Q: How does a binder cover oily side chains on a target's helices and strands while also satisfying the charged groups and exposed backbone around them? That is the problem posed by this site on a DUF2922 domain-containing protein from Bacillota.

The target sequence is: MNRTLEMVFRAANGREVTISLADPLENLTLADVTTVMEDIIARNIFITTGGELRDIVDARIRTRETVSLA

The starting nanobody is: QVQLVETGGGLVQTGGSLRLSCKASGRISSILIDGWFRQAPGKERDFVAKILSSLGRTTYADSVKGRFTISRDNASNMVYLLMNNLKPEDTAVYYCAALALDIDESDHPSLQKYWGQGTQVTVSS

Structure prediction before any mutation:
């Protein structure tokens, strides 16, 4: 089972930007992820085609399971 | 983009102490979280401790809480794991880890995990 952390931001132009991490650390809490997202915004080190990241929209763990039919 | 090198492992008696060090190099300004993990023989890699870059908030696995301390020295770009009151069950290879922003793809931002090579800690009875 593969887990992906998805951190969704809103950029200056109003578009959503998702930063993903495959197989995130097992011990990440919502508080940890929120702090990281705020740090990313405050550092302003990502410049997207839609401008700087401004707001947190969502943070989620997406789980994928692949079952072979062969 | 980020390289991590652990030092400070070794053999110690039960009740003893060790301090592990992790030196980060490369794109270190992009690091968001530093952490320590360990892998005992025959087991999966387990979380030990982490420290968030911006607020310095620390988190510990229950098994090490009160005995281990993670800290960061911003001047030297070093992360430490001070391990006190060591027990035989603490025997493992200890890895430092970092979660960092990938800035080579400014149009498609991503996060990357980086791992050191590991340092052996052995606690004898």
């Amino acid at each position: 089972m593969n887990r992906t952390l998805e951190m969704v931001f809103r950029a200056a132009n109003g578009r959503e930007v998702t930063i993903s991490l495959a197989d995130p650390l097992e011990n990440l809490t919502l508080a940890d992820v929120t702090t990281v997202m705020e740090d990313i915004i405050a550092r302003n080190i990502f410049i997207t085609t839609g401008g700087e990241l401004r707001d947190i929209v969502d943070a989620r763990i997406r789980t994928r399971e692949t079952v072979s039919l062969a | 983009q980020v390289q991590l090198v652990e030092t400070g492992g070794g053999l110690v008696q039960t009740g003893g102490s060790l301090r592990l060090s992790c030196k980060a190099s490369g794109r270190i300004s992009s690091i968001l979280i530093d952490g320590w993990f360990r892998q005992a023989p025959g087991k999966e890699r387990d979380f030990v401790a982490k420290i968030l870059s911006s607020l310095g908030r620390t988190t510990y696995a229950d098994s090490v809480k009160g005995r281990f301390t993670i800290s960061r020295d911003n001047a030297s770009n070093m992360v430490y794991l001070l391990m006190n009151n060591l027990k035989p069950e603490d025997t493992a290879v200890y890895y430092c880890a970092a979660l960092a922003l990938d800035i080579d793809e400014s149009d498609h931002p991503s996060l990357q995990k980086y791992w050191g090579q590991g340092t052996q800690v052995t606690v004898s009875s």

A: It needs nonpolar side chains that fit, with polar partners placed around them. All structures and binding effects here are computed predictions rather than measurements. Numbering is sequential along each chain, not by an antibody scheme, and residues are the binder's unless marked as the target's.

Q: Is the I33R, S54N variant expected to keep, gain or lose binding?

A: It is likely to lose binding, so the starting design remains the current lead. There, I33 in CDR1 rests against target V36, and S54 in CDR2 against target D39. The variant has no reliable modelled pose. Arginine may suit that valine poorly, but neither swap is isolated.

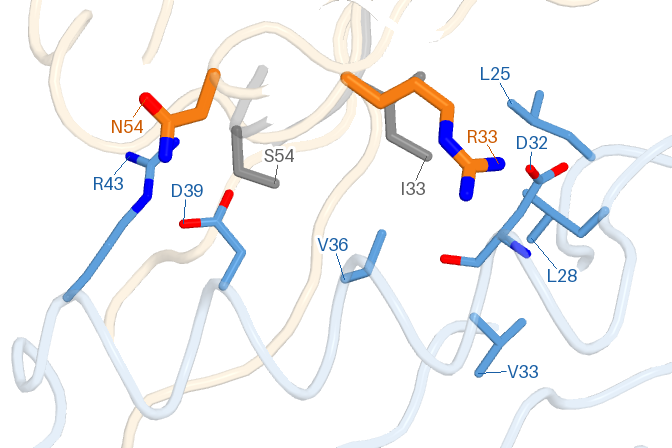
I33R and S54N are laid onto the earlier pose near target V36 and D39, with old side chains gray, new ones orange and target residues blue. In every panel, a dashed line is a polar contact in that particular model; the text goes by what most predictions agree on, which may be fewer bonds.

Q: Does S30T make the association less stable?

A: No, predicted stability is about the same, and S30 stays. Threonine makes fuller contact with target R43, but its CDR1 neighbours S29 and I31 lose their backbone hydrogen bonds to that arginine, perhaps cancelling the benefit.

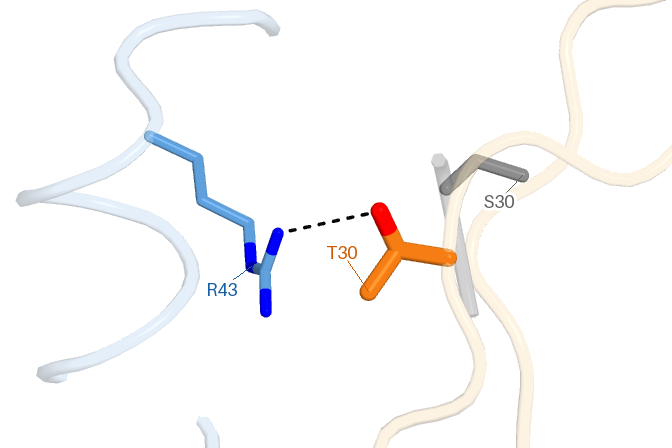
S30T is shown beside target R43.

Q: Against the current lead, does K50N with S106Y improve binding?

A: No, predicted binding declines, and both are dropped. K50 in CDR2 forms a salt bridge with target D32 and a hydrogen bond to the backbone of target N27, while S106 in CDR3 has no lasting contact. The variant cannot be placed confidently, but a shorter, uncharged asparagine probably cannot do both of lysine's jobs.

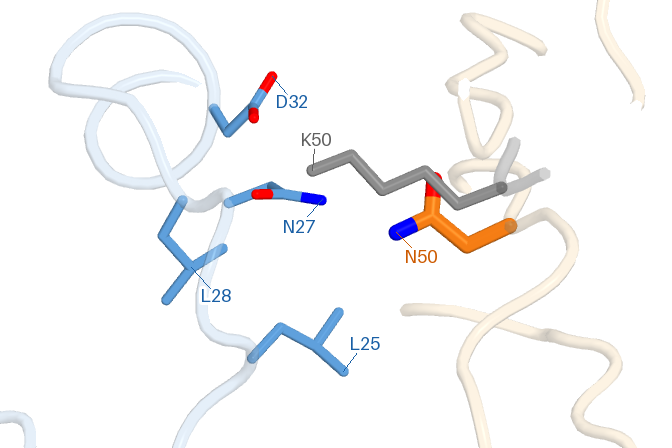
K50N is shown near target N27 and D32.

Q: Is L55V deleterious to binding?

A: No, it is predicted to be advantageous, and this variant becomes the current lead. Both side chains at this CDR2 position touch target T35. The compact valine may sit more easily against the helix, though the contacts do not explain the gain.

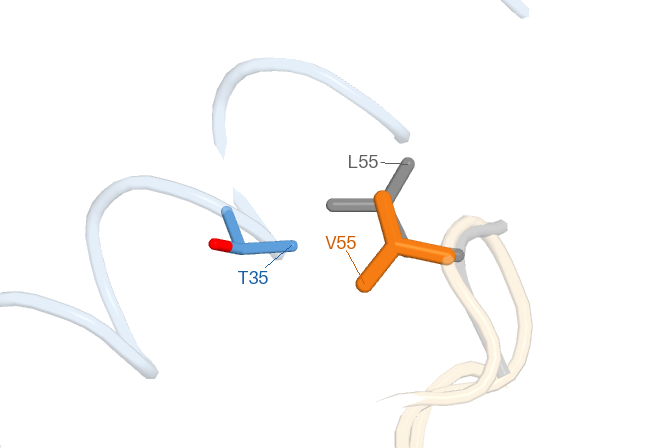
L55V is shown beside target T35.

Q: Should L99I keep, gain or lose binding?

A: It is expected to keep it. Isoleucine at this CDR3 position preserves the contact with target L21 and also reaches target L25. The extra nonpolar contact brings no clear advantage, so L99 stays.

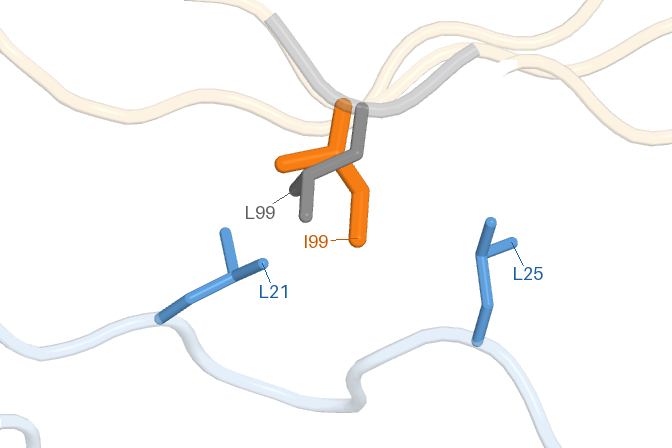
L99I is shown with target L21 and L25.

Q: Do S54E and L111F destabilize the complex?

A: Yes, the modelled association is less stable, and neither is kept. Glutamate brings a negative charge close to target D39, suggesting repulsion. In CDR3, F111 retains leucine's contacts with target M7, I19, L21 and I40 and adds target S20, but its bulk could also carry a cost.

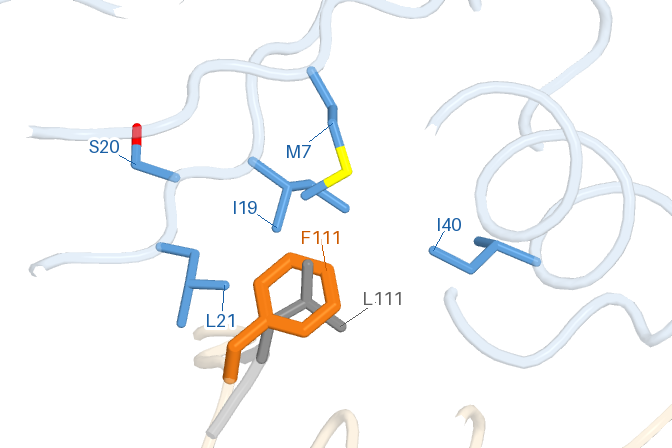
L111F is shown among target M7, I19, S20, L21 and I40.

Q: Does S54K with Q112G bind better than the current lead?

A: No, predicted binding is on a par, so the lead stands. Lysine lies against target D39 without forming a salt bridge, and position 112 in CDR3 only grazes target L21 either way. Elsewhere, L99 gains contact with target V36, while losses include the hydrogen bond from I31 to target R43.

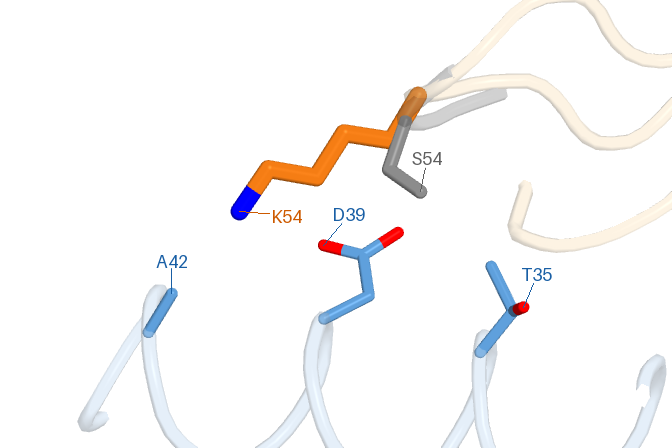
S54K is shown near target T35, D39 and A42.

Q: Is I31F harmful to binding?

A: No, it is computed to be neutral, and is not adopted. This residue bonds to target R43 through its backbone, which phenylalanine supplies just as isoleucine does.

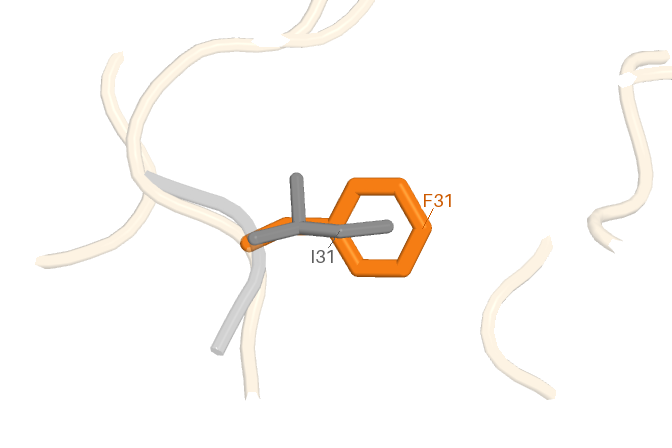
I31F is shown with no target residue close enough to draw.

Q: What is expected of Q112K with K113Y: binding kept, gained or lost?

A: A large gain is predicted, making this the current lead. K113 in CDR3 touches target L25 and hydrogen-bonds to the backbone of target D23. Tyrosine spreads across target L21, P24 and L25 and bonds to the backbone of that L25 instead. A ring with a polar tip plausibly suits this loop, though the credit belongs to the pair, even with K112 still only brushing target L21. L111 also gains a backbone-to-backbone hydrogen bond with target S20.

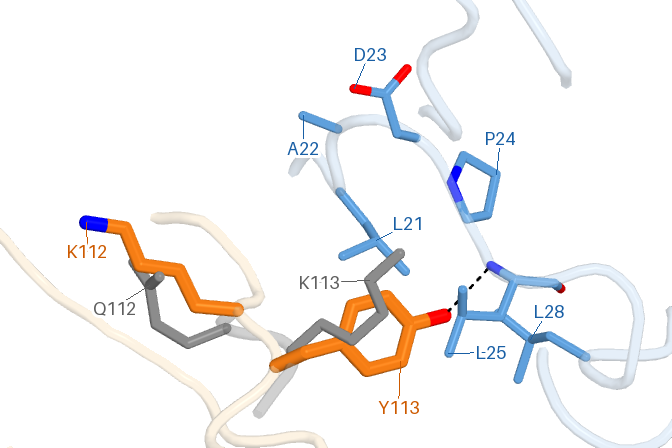
Q112K and K113Y are shown near target L21, D23, P24 and L25.

Q: Do S54L and L111A make the association less stable?

A: No, computed stability is about the same, and the lead is unchanged. L54 reaches target E38 as well as D39. Alanine gives up target M7 and I19 but keeps target L21 and the backbone bond to target S20. A gain at one position may offset a loss at the other.

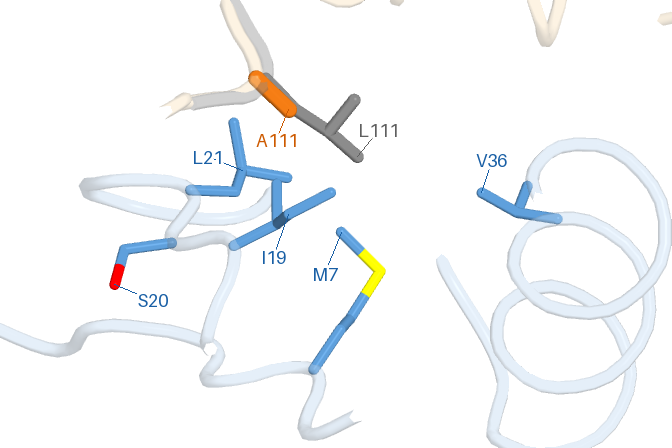
L111A is shown with target M7, I19, S20 and L21.

Q: Does S54L with L101P improve on the current lead?

A: Yes, predicted binding improves, and both swaps carry forward. Where serine touches only target D39, leucine lies along target T35, E38 and D39, presumably against their carbon portions, and its backbone bonds to that aspartate. In CDR3, proline trades leucine's contacts with target I19 and I45 for target F46, and P109 gains a backbone bond with target S20. Proline may steady the loop, but the two contributions cannot be separated.

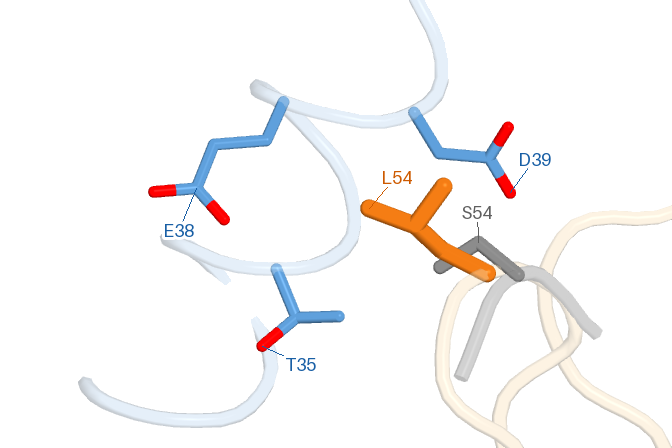
S54L is shown beside target T35, E38 and D39.

Q: Is I33Y with L111F deleterious?

A: Yes, strongly so in the prediction, and both are discarded. Tyrosine leaves target V36 for target L28, while F111 keeps leucine's contacts and adds target I40. L54 loses its hydrogen bond to target D39. The larger rings may shift the fit, although neither can be blamed alone.

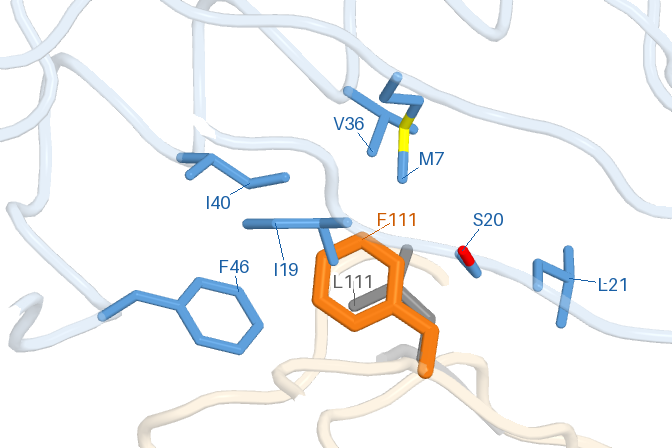
L111F is shown among target M7, I19, L21, I40 and F46.

Q: Would L32A with L99K keep, gain or lose binding?

A: It is expected to lose a great deal, so the lead stands. L32 in CDR1 covers target V36, D39, I40 and I45, and L99 meets target L21. No dependable pose emerges for the variant. Alanine probably leaves a gap, while lysine would put charge against a nonpolar surface.

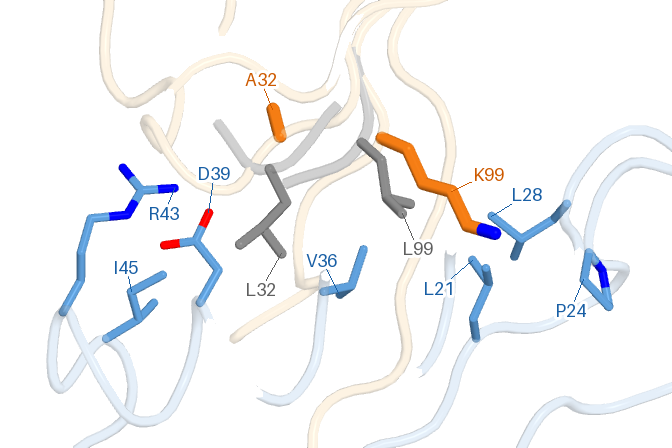
L32A and L99K are laid onto the earlier pose near target L21, V36, D39 and I45.

Q: Do L32F and L99F make the complex less stable?

A: Yes, it is predicted to be far less stable, and both leucines stay. The rings keep the old contacts, with F32 adding target R43 and F99 target V36. However, L54 and R57 lose hydrogen bonds to target D39 and A31 respectively, and L111 leaves target L21. The added bulk seems to disturb the surrounding interface.

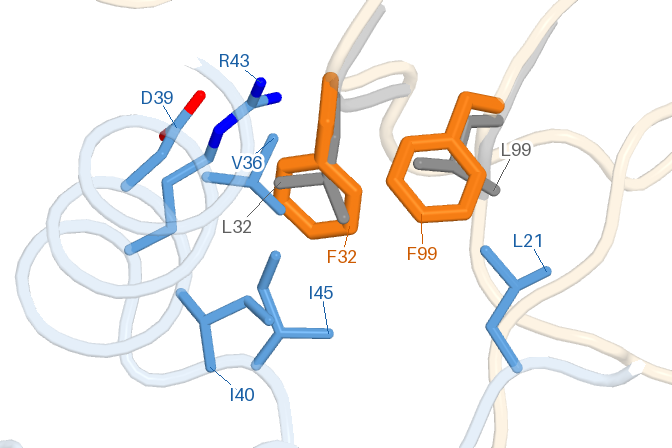
L32F and L99F are shown with target L21, V36, I40 and R43.

Q: Compared with the current lead, does P109K improve binding?

A: No, modelled binding is on a par, and proline stays. Lysine exchanges target F46 for V17, while retaining target I19 and the backbone bond with target S20.

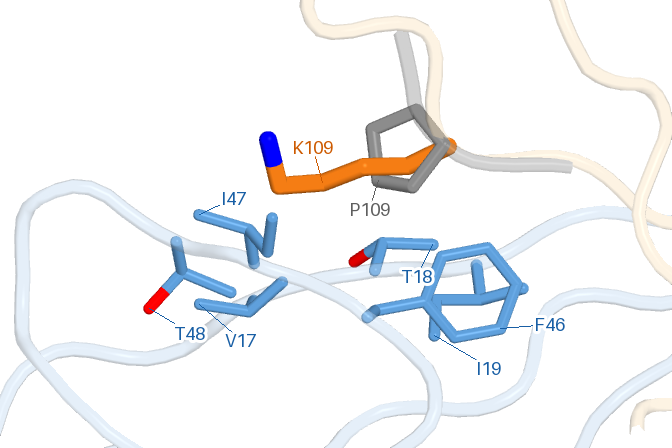
P109K is shown near target V17, I19 and F46.

Q: Is S29G with Y113H detrimental?

A: No, the pair is predicted to be neutral, and is not taken up. Glycine preserves the backbone bond to target R43. Histidine loses target P24 but still covers target L21 and L25 and bonds to the latter's backbone, suggesting that another polar ring can serve here.

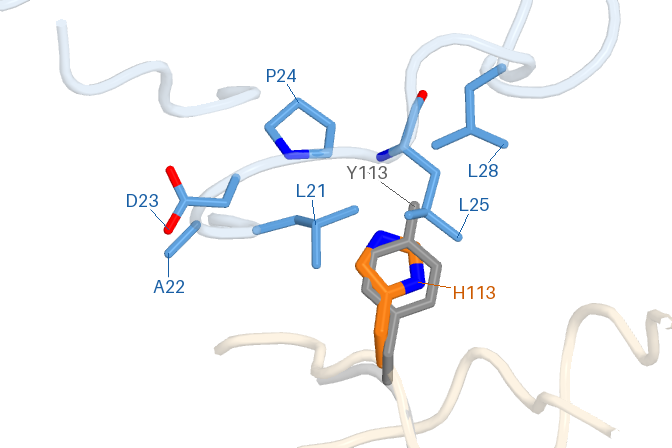
Y113H is shown with target L21, P24 and L25.

Q: Is P109Q with K112V likely to keep, gain or lose binding?

A: It is expected to keep it, leaving the lead unchanged. Glutamine loses proline's packing against target I19 and F46 but holds the backbone bond with target S20, which may matter more. Position 112 still only skims target L21.

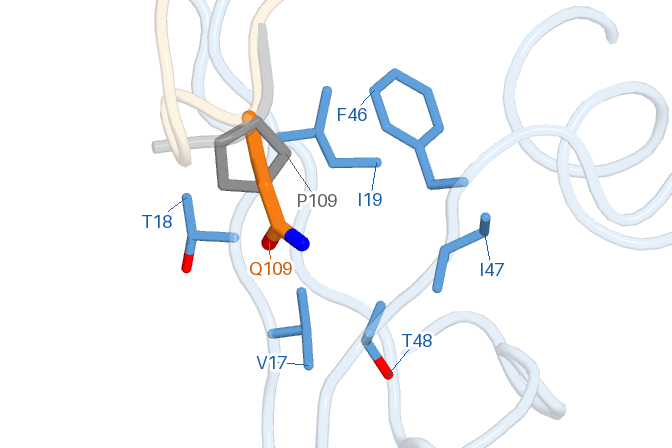
P109Q is shown near target V17, I19 and F46.

Q: Do S30D and S53D weaken the association?

A: No, predicted stability is about the same, and neither is kept. Both serines make only glancing contact. D30 settles against target I45, and D53 in CDR2 scarcely meets target D39, perhaps explaining why its charge is tolerated. Neither forms a salt bridge with target R43.

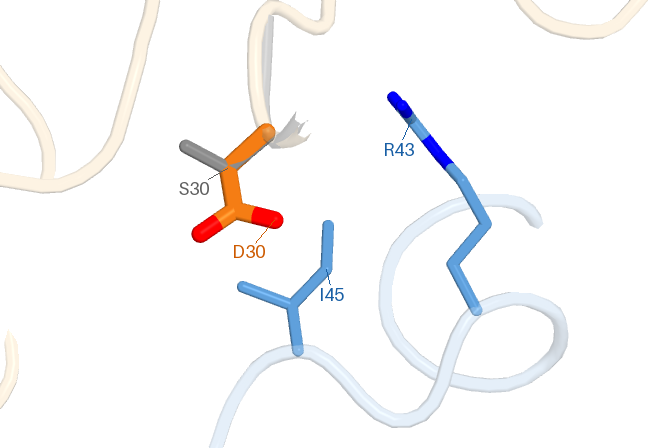
S30D is shown beside target R43 and I45.

Q: Which design comes out best overall?

A: The one carrying S54L, L55V, L101P, Q112K and K113Y. It has a confidently modelled interface and is predicted to bind far better than the start.

Its sequence is: QVQLVETGGGLVQTGGSLRLSCKASGRISSILIDGWFRQAPGKERDFVAKILSLVGRTTYADSVKGRFTISRDNASNMVYLLMNNLKPEDTAVYYCAALAPDIDESDHPSLKYYWGQGTQVTVSS

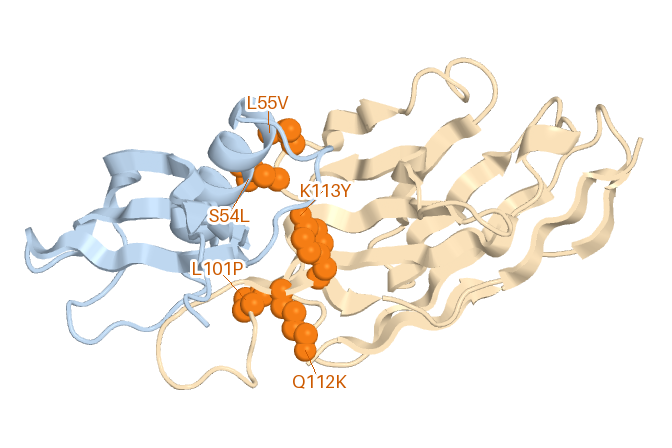
The final complex shows the target in pale blue and the binder in pale orange, with side chains that differ from the start as orange spheres.

Q: What does this target want from a binder?

A: The predictions favor medium-sized aliphatic side chains at 32, 33, 99 and 111, over the nonpolar surface around target I19, L21, V36 and I40, although alanine at 111 is tolerated alongside S54L. They favor a hydrogen-bonding ring at 113, beside the target loop that framework F37, F47 and W115 also touch. Along the helix, they support positive K50 and R57 facing target D32, valine at 55, and leucine at 54 when paired with proline at 101. Positions 29, 31 and 109 appear to work mainly through their backbones and accept other side chains.

The warnings come from paired swaps, so they are less certain individually. The predictions disfavor removing the charge at 50, placing glutamate at 54 beside target D39, shrinking 32, adding charge at 33 or 99, and crowding aromatic rings into 32, 33, 99 or 111, even where those rings touch more of the target.